Biochemist: The target is an HD-GYP domain-containing protein: MAAPLHDMGKIAIPDAVLLKQGKLNDEELAIMRRHPRIGHELLSGSQNRFIQVGALIALRHPERYDGSGYPDGLVGEAIPLAARIVAVADVFDARISPRPYKEAWTMEATLAYLYAQRGRLFAPRCVDALMRGHSQLMDICAQHSTASTRPGGCHAGPALVR

The starting minibinder is: EEEEEESEERKEFKIPMAILLNTSPPSALDIAQIIAEAIEEEIDDDDDDSEEEEELEDLRIMLRQYKKNREETRELAEEFIEEFQ

In silico complex, binder last:
Amino acid sequence: MAAPLHDMGKIAIPDAVLLKQGKLNDEELAIMRRHPRIGHELLSGSQNRFIQVGALIALRHPERYDGSGYPDGLVGEAIPLAARIVAVADVFDARISPRPYKEAWTMEATLAYLYAQRGRLFAPRCVDALMRGHSQLMDICAQHSTASTRPGGCHAGPALVR
Amino acid sequence: EEEEEESEERKEFKIPMAILLNTSPPSALDIAQIIAEAIEEEIDDDDDDSEEEEELEDLRIMLRQYKKNREETRELAEEFIEEFQ
């Protein structure tokens, strides 16, 4: 559970725009993410409030509500609200989205998982807000059900316990 | 002297968008927007958390701007890749 990162393959576009990625490969970029305080200090000096929010999310989105996250082990509302929101969204998306070596979950199973981790990994307020957005979530799940790619695994994986 | 009026607005969000996309994939940002909007509805009930309200407002603006510029941001990255190769 302590694996730092995982989404390296998903950092697509910004690498080319920000860093001239001919110099940095995915592993080097992941190493730079291990020093989030340096990146955050550079970006938080900006007077652009959206850079500040983005920097805050990048630094804090791996924190967990119960304090088991990183880089600082912040607990509860010490984690900025924006980061608490993104943390829930990332996990929901990761469970719903088909991937080459992971089966996608149903929406019901994913919501049940988020609820089980409510107050532990995820802020209760953010989990509850996600549950209130149920109809909009249906639209996103429908997008993941297109038949064009790896259709096979959508509902074959770890079913709900039933 | 062709500053690129569009470039000024794009520059204001270009780095924030890159940071978000470096952190979360596009589909996750759509979900974050759903969560943020639902929380905003709760704050409109005279909650005392005004610091969180400011932070939430900035996130919502950023996510709306991300959604509006999603195709532009992808096209820009493709142009840079092509020019550097």
């Amino acid at each position: 559970m302590a694996a730092p990162l995982h989404d390296m393959g998903k950092i697509a576009i910004p690498d080319a725009v920000l860093l001239k990625q001919g110099k940095l490969n995915d592993e080097e970029l992941a190493i730079m993410r291990r020093h989030p305080r340096i990146g955050h200090e550079l970006l938080s000096g900006s007077q652009n409030r959206f850079i500040q929010v983005g920097a805050l999310i990048a630094l804090r989105h791996p924190e967990r509500y119960d304090g088991s996250g990183y880089p600082d082990g912040l607990v509860g509302e010490a984690i900025p609200l924006a980061a608490r929101i993104v943390a829930v969204a990332d996990v929901f998306d990761a469970r719903i989205s088909p991937r080459p070596y992971k089966e996608a979950w149903t929406m019901e199973a994913t919501l049940a998982y988020l609820y089980a981790q409510r107050g532990r990994l995820f802020a209760p307020r953010c989990v509850d807000a996600l549950m209130r957005g149920h109809s909009q979530l249906m639209d996103i799940c429908a997008q993941h059900s297109t038949a064009s790619t790896r259709p096979g695994g959508c509902h074959a994986g770890p079913a709900l316990v039933r | 002297e062709e500053e690129e009026e569009e470039s000024e607005e794009r520059k204001e969000f270009k780095i924030p968008m890159a940071i978000l996309l470096n952190t979360s994939p596009p589909s996750a940002l759509d979900i974050a927007q759903i969560i943020a909007e639902a929380i905003e509805e709760e704050i409109d009930d005279d909650d005392d958390d005004s610091e969180e309200e400011e932070e939430l407002e900035d996130l919502r603006i950023m996510l709306r701007q991300y959604k509006k510029n999603r195709e532009e941001t992808r096209e820009l990255a493709e142009e840079f890749i092509e020019e550097f190769q």

Structural biologist: All the structures and outcomes we discuss are computed, not measured.

Biochemist: The first candidate changes the binder's alanine 28 to asparagine and aspartate 47 to alanine. Ala28, in helix 2, rests on the target's Asp93, while Asp47, in a loop, has no lasting contact. Does this make a weaker binder?

Structural biologist: Yes, weaker in the prediction. Asn28 also reaches the target's Ala89 and Asp90, but the binder shifts and its Ser24 loses a hydrogen bond to Asp90. The larger side chain may crowd that spot.

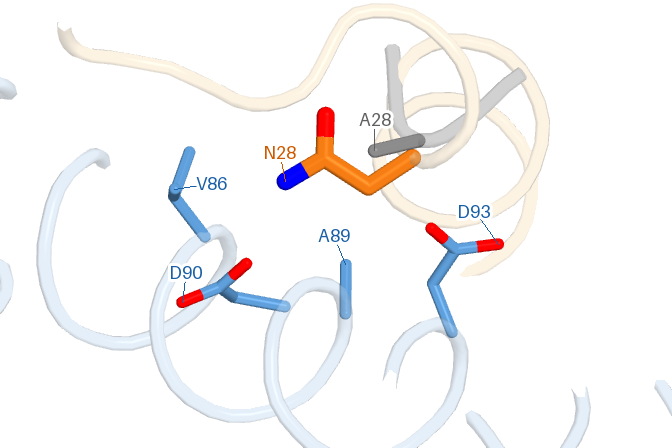
Alanine 28 to asparagine, with the old side chain gray, the new one orange, and the target's Ala89, Asp90 and Asp93 blue. In every panel, a dashed line is a polar contact in that particular model; the description keeps to bonds found in a majority of the models.

Biochemist: Rate alanine 18 to glycine with methionine 62 to isoleucine as positive, negative or null for affinity. Ala18, in helix 1, has no regular partner; Met62, in helix 3, lies against the target's Phe50 and Val53.

Structural biologist: Negative, the prediction says. Ile62 adds the target's Leu5 and Ile57, but the binder moves, breaking hydrogen bonds to the target's Asp90 and Asp93. Glycine may also loosen helix 1.

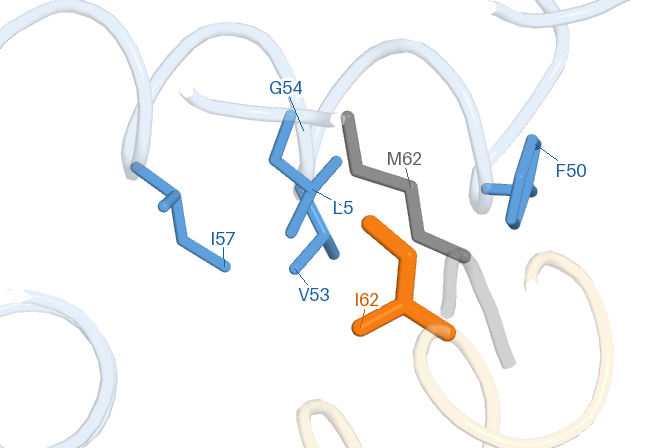
Methionine 62 to isoleucine, with the target's Leu5, Phe50, Val53 and Ile57.

Biochemist: Would leucine 20 to alanine with isoleucine 39 to leucine bind any differently from the starting design? Leu20, in helix 1, touches the target's Ile57; Ile39, in helix 2, sits among its Leu81, Ile85, Cys126 and Ala129.

Structural biologist: Yes, more weakly, as modelled. Ala20 loses its contact, and Leu39 trades the target's Leu81 and Cys126 for Arg125. Both substitutions plausibly leave hydrophobic surface less well covered.

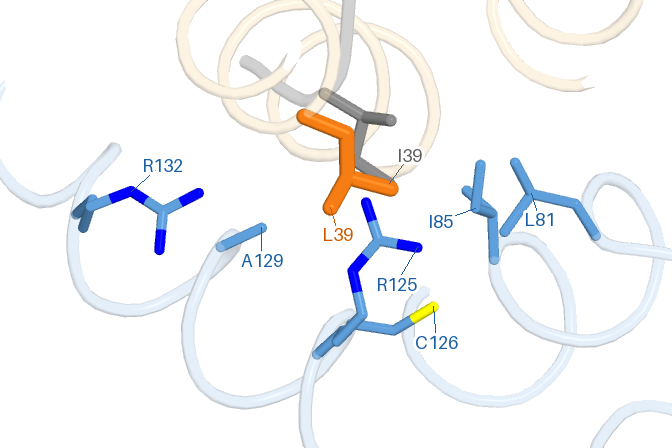
Isoleucine 39 to leucine, with the target's Leu81, Ile85, Arg125, Cys126 and Ala129.

Biochemist: Take alanine 18 to valine, at that partnerless position, with isoleucine 34 to tyrosine. Ile34, in helix 2, meets the target's Gly133, Gln136 and Leu137. Is binding weaker?

Structural biologist: Yes, it is predicted to be. Val18 finds no partner, while Tyr34 hydrogen-bonds to the target backbone at Ala129 and Gly133. Accommodating the ring may cause the accompanying shift, in which the binder's Ser24 again releases the target's Asp90.

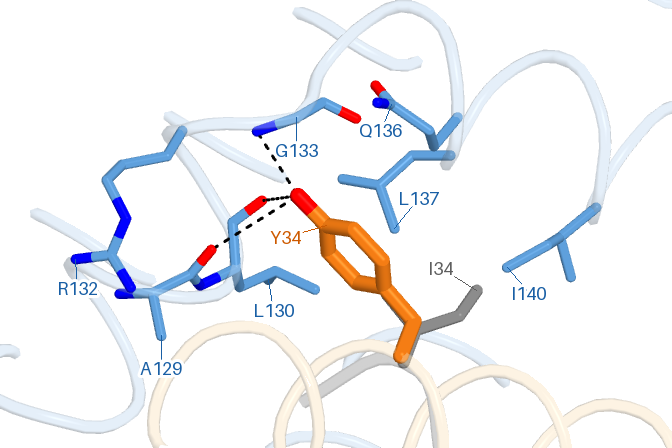
Isoleucine 34 to tyrosine, with the target's Ala129, Gly133, Gln136 and Leu137.

Biochemist: How do you rate alanine 32 to phenylalanine with glutamate 42 to aspartate, both in helix 2? Ala32 grazes the target's Ile85, Val86 and Ala89; Glu42 lies along its Arg132 in a salt bridge.

Structural biologist: Strongly negative for predicted affinity, with the binder docking differently. Asp42 keeps the bridge, and Phe32 presses on the target's Ile85 and Val86. I suspect the ring needs more room than the original arrangement allows.

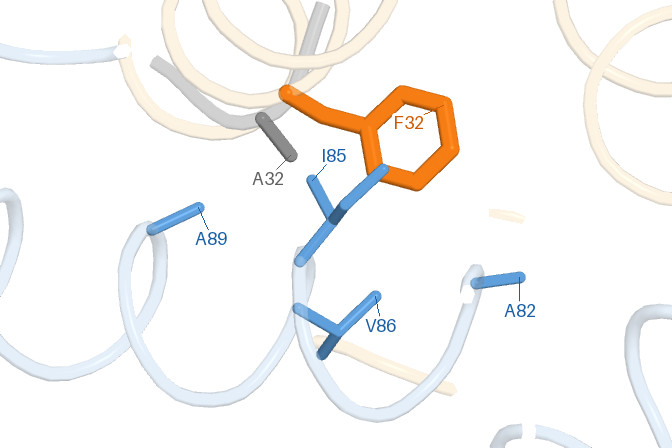
Alanine 32 to phenylalanine, with the target's Ile85, Val86 and Ala89.

Biochemist: Would glutamate 55 to isoleucine with alanine 77 to leucine, both in helix 3, change binding? Glu55 touches the target's Pro80 and Leu81 and hydrogen-bonds to its backbone at Leu81 and Ala82. Ala77 has no stable contact.

Structural biologist: Yes, computed binding is weaker. Ile55 only brushes the target's Ala82, and Leu77 gains nothing. The hydrogen bonds seem to be surrendered without useful packing in return.

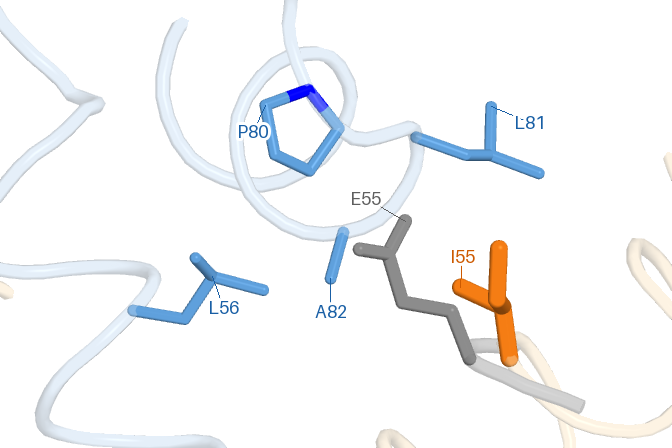
Glutamate 55 to isoleucine, with the target's Pro80, Leu81 and Ala82.

Biochemist: Now methionine 62 to isoleucine returns, at the target's Phe50 and Val53, with alanine 38 to glycine. Ala38, in helix 2, touches the target's Ala129, and its backbone hydrogen-bonds to Arg132. Weaker?

Structural biologist: No, predicted binding is about unchanged. Gly38 keeps that bond, which needs no side chain, and Ile62 keeps the target's Phe50. This hints that Gly18 contributed to the earlier decline.

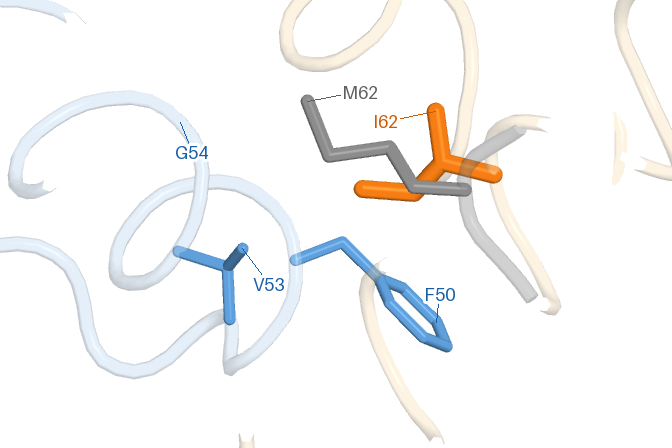
Methionine 62 to isoleucine, with the target's Phe50 and Val53.

Biochemist: Rate isoleucine 39 to glutamate with isoleucine 81 to tyrosine. Ile39 occupies the hydrophobic patch around the target's Ile85; Ile81, in helix 3, has no steady partner.

Structural biologist: Heavily negative in the prediction, and no reliable binding arrangement emerges. Burying a carboxylate among hydrophobic groups is the likely cost, though Tyr81 could also disturb the binder's fold.

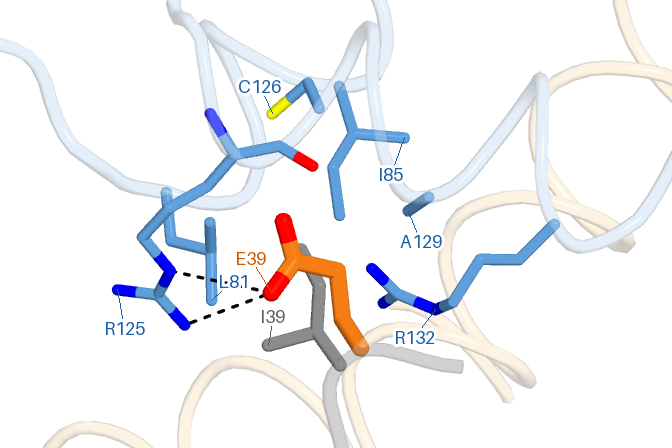
Isoleucine 39 to glutamate, with the target's Leu81, Ile85, Cys126 and Ala129.

Biochemist: Would leucine 20 to arginine with alanine 28 to isoleucine bind differently? The original residues touch the target's Ile57 and Asp93, respectively.

Structural biologist: Yes, more weakly in the model. Ile28 stays on the target's Asp93. Arg20 leaves its hydrophobic partner and forms a salt bridge with the target's Asp90, but approaches its like-charged Arg99, and the binder's Ser24 loses Asp90. The bridge probably cannot repay those costs.

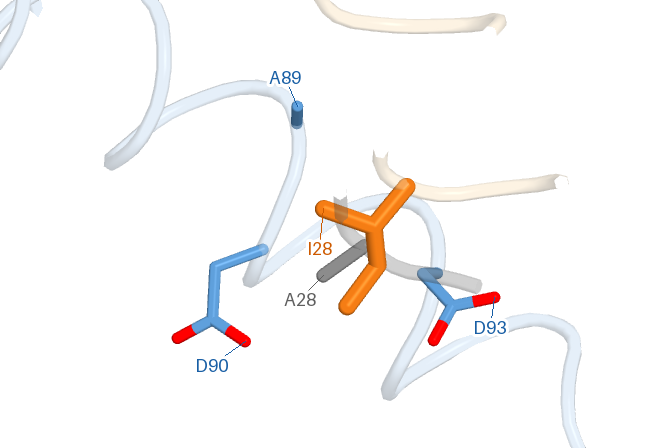
Alanine 28 to isoleucine, with the target's Ala89, Asp90 and Asp93.

Biochemist: Does leucine 21 to tryptophan with isoleucine 34 to leucine weaken binding? Leu21, in helix 1, has no consistent contact; Ile34 lies by the target's Gly133, Gln136 and Leu137.

Structural biologist: Yes, the prediction is weaker. Trp21 reaches the target's Val86 and Leu34 adds its Ile140, while the binder shifts and its Thr23 leaves the target's His61. These contacts don't clearly explain the decline.

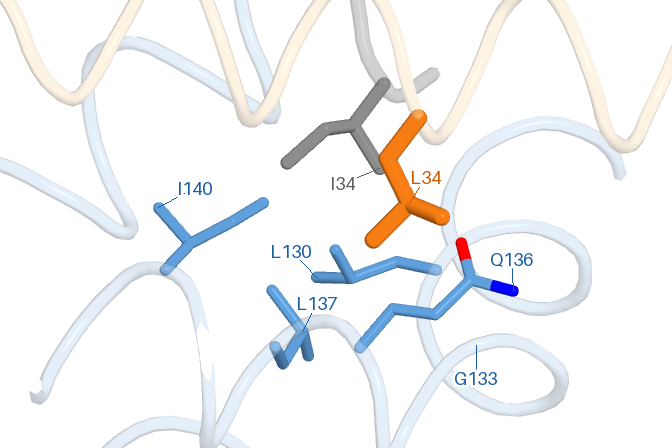
Isoleucine 34 to leucine, with the target's Gly133, Gln136, Leu137 and Ile140.

Biochemist: Rate alanine 38 to phenylalanine with glutamate 52 to isoleucine. Ala38 meets the target's Ala129 and Arg132; Glu52, in helix 3, touches its Leu81 and forms salt bridges with Arg84 and Arg125.

Structural biologist: Null for predicted affinity, most likely. Phe38 spreads to the target's Gly133 and Gln136, while Ile52 keeps Leu81 but forfeits the bridges. Gain and loss may cancel, or neither may matter much.

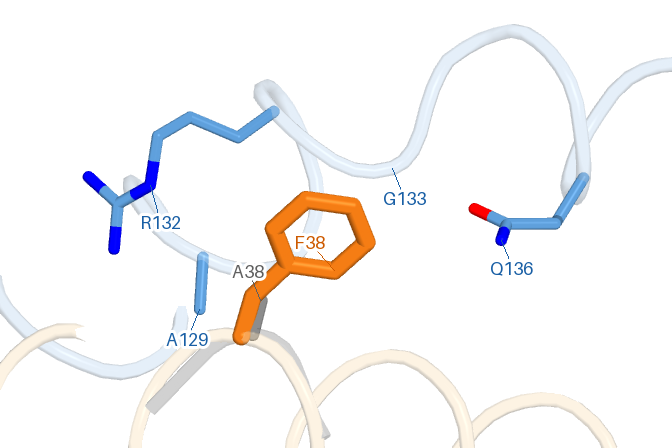
Alanine 38 to phenylalanine, with the target's Ala129, Arg132, Gly133 and Gln136.

Biochemist: Would leucine 20 to threonine with isoleucine 35 to phenylalanine make a difference? Leu20 meets the target's Ile57; Ile35, in helix 2, nestles among its Ile85, Val88, Ala89, Cys126 and Leu130.

Structural biologist: Yes, predicted binding is far weaker, and the binder cannot be placed with confidence. Phenylalanine probably overfills that pocket, and the smaller, polar Thr20 may add to the damage.

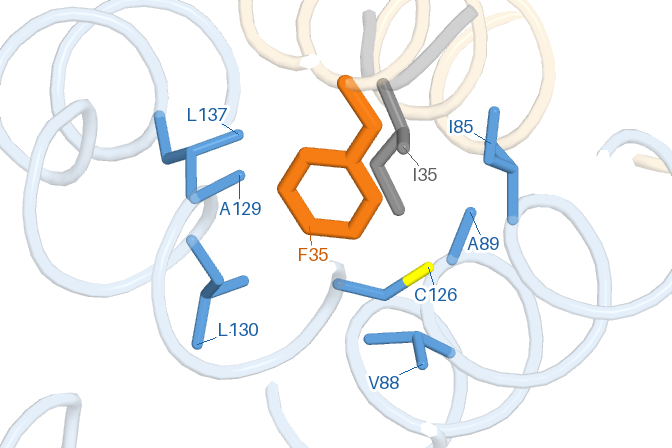
Isoleucine 35 to phenylalanine, with the target's Ile85, Val88, Ala89, Cys126 and Leu130.

Biochemist: Consider isoleucine 35 to lysine, in that same pocket, with glutamate 55 to aspartate, where Glu55 bonds to the target's backbone. Is this a weaker binder?

Structural biologist: Yes, much weaker as computed, again without a trustworthy complex. Lysine would bury a charge in a hydrophobic hollow, and the shorter aspartate might not reach the backbone.

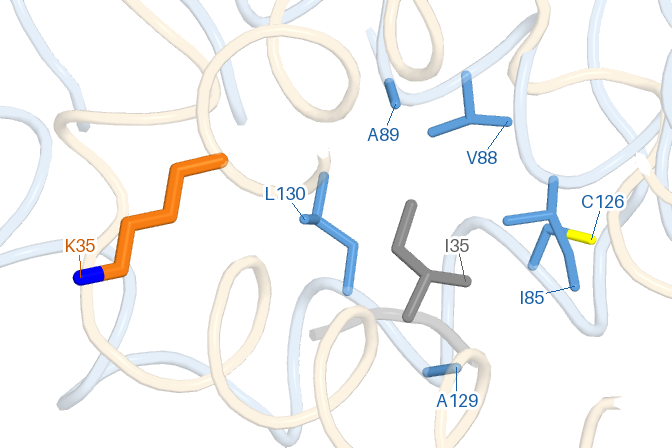
Isoleucine 35 to lysine, laid onto the earlier design's pose, with the target's Ile85, Val88, Cys126 and Leu130.

Biochemist: How do you rate alanine 38 to leucine with glutamate 55 to leucine? Ala38 sits at the target's Ala129 and Arg132, and Glu55 at its Pro80, Leu81 and Ala82.

Structural biologist: Positive for predicted affinity, so this replaces the starting design as the current lead. Leu38 keeps the backbone bond and now leans on the target's Arg132. Leu55 gives up the hydrogen bonds but reaches the target's Leu56, which isoleucine did not. The binder shifts, and its Asp30 bonds to the target's His144. Better hydrophobic fit is plausible, though neither substitution can take sole credit.

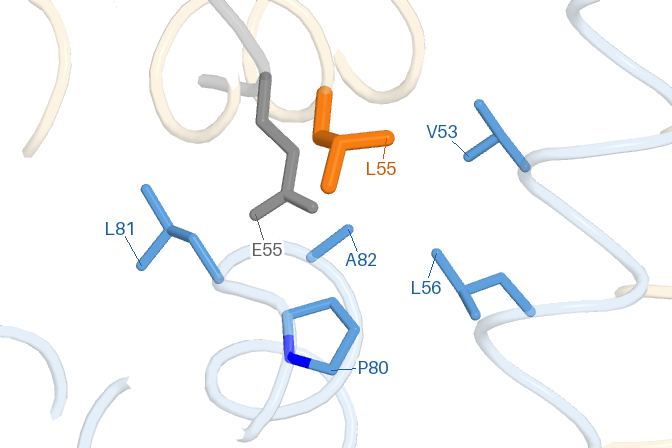
Glutamate 55 to leucine, with the target's Leu56, Pro80, Leu81 and Ala82.

Biochemist: Would alanine 36 to lysine with arginine 70 to lysine bind differently from the current lead? Ala36, in helix 2, skims the target's Ile85; Arg70, in helix 3, skims its Ile11.

Structural biologist: Yes, far more weakly in the prediction. Lys70 loses its light contact, Lys36 presses against the target's Ile85, and the binder moves. A long, charged residue beside that hydrophobic patch is the likelier culprit.

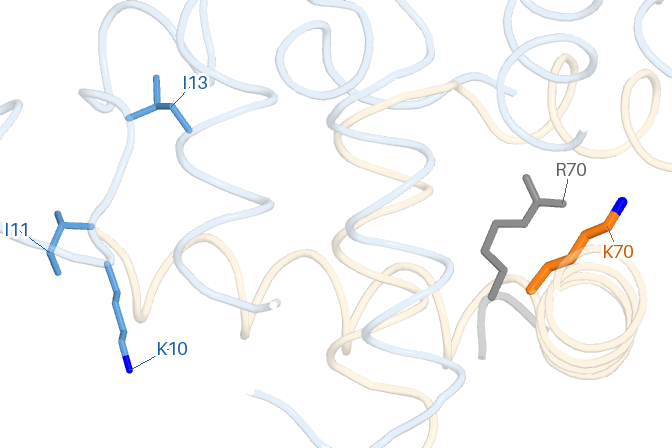
Arginine 70 to lysine, with the target's Lys10, Ile11 and Ile13.

Biochemist: Does threonine 23 to valine with serine 27 to glycine weaken the current lead? Thr23, in helix 1, touches the target's His61; Ser27, in helix 2, hydrogen-bonds to its Asp93 and touches His144.

Structural biologist: No, modelled binding is much the same, and the current lead stays. Val23 adds the target's Ala58, perhaps offsetting the hydrogen bonds lost at the binder's positions 27 and 30.

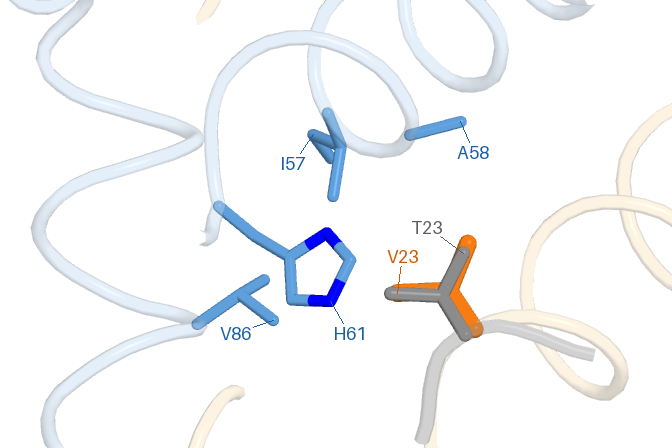
Threonine 23 to valine, with the target's Ala58 and His61.

Biochemist: Rate proline 16 to alanine with leucine 38 to lysine. Pro16, in helix 1, rests on the target's Phe50 and Ile51; Leu38 touches its Ala129 and Arg132.

Structural biologist: Positive, by the prediction, and both are kept. Ala16 holds the same partners and may steady the helix by restoring a backbone NH. Lys38 keeps leucine's contacts and adds the target's Gly133, perhaps lying along the surface with its charge in solvent. Their contributions cannot be separated.

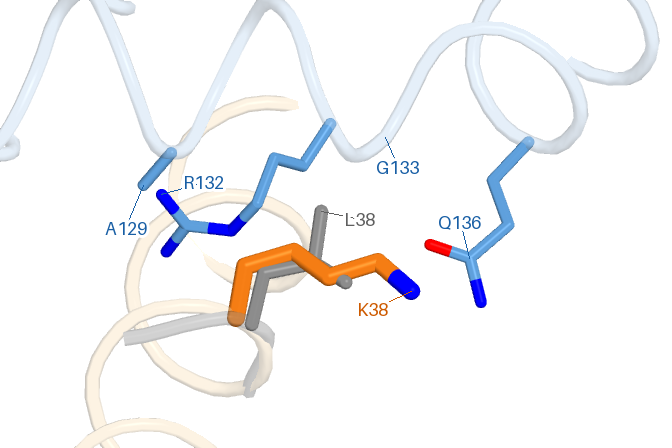
Leucine 38 to lysine, with the target's Ala129, Arg132 and Gly133.

Biochemist: Which design is best overall?

Structural biologist: That one, carrying Ala16, Lys38 and Leu55, with a confidently modelled interface and better predicted binding than the start: EEEEEESEERKEFKIAMAILLNTSPPSALDIAQIIAEKIEEEIDDDDDDSEEEELLEDLRIMLRQYKKNREETRELAEEFIEEFQ

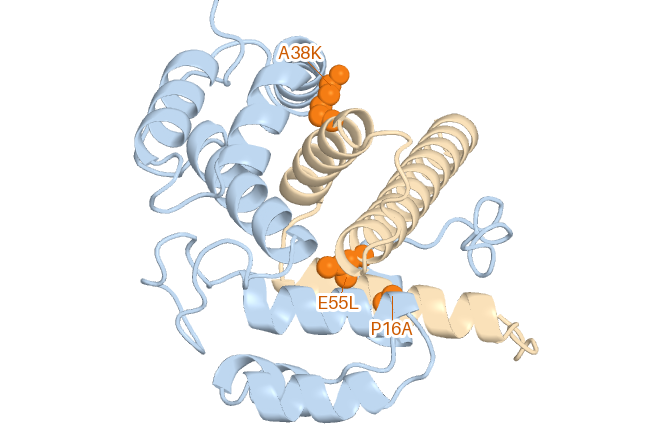
The final complex, with the target pale blue, the binder pale orange, and side chains that differ from the start as orange spheres.

Biochemist: What does this target want from a binder?

Structural biologist: The predictions favor a snug aliphatic face on helix 2, with isoleucines at 31, 34, 35 and 39 covering the target's helices around Ile85, Ala89, Cys126 and Leu137. Helix 1 contributes Ala16, Ile19 and Leu20 against the target's Phe50, Gly54 and Ile57. Helix 3 supplies Leu55, Leu59 and Met62 around the target's Val53 and Ala82.

Around these, the best design keeps the binder's Ser24 bonded to the target's Asp90, and its Glu42, Glu52 and Asp58 paired with target arginines. Position 38 accepts varied side chains, with lysine in the best combination.

Although substitutions always came in pairs, the predictions argue against charge at binder positions 35, 36 and 39, bulk at 28, 32 and 35, and small or polar replacements for Leu20. They favor preserving how the binder sits over adding contacts that displace it from the target's Asp90.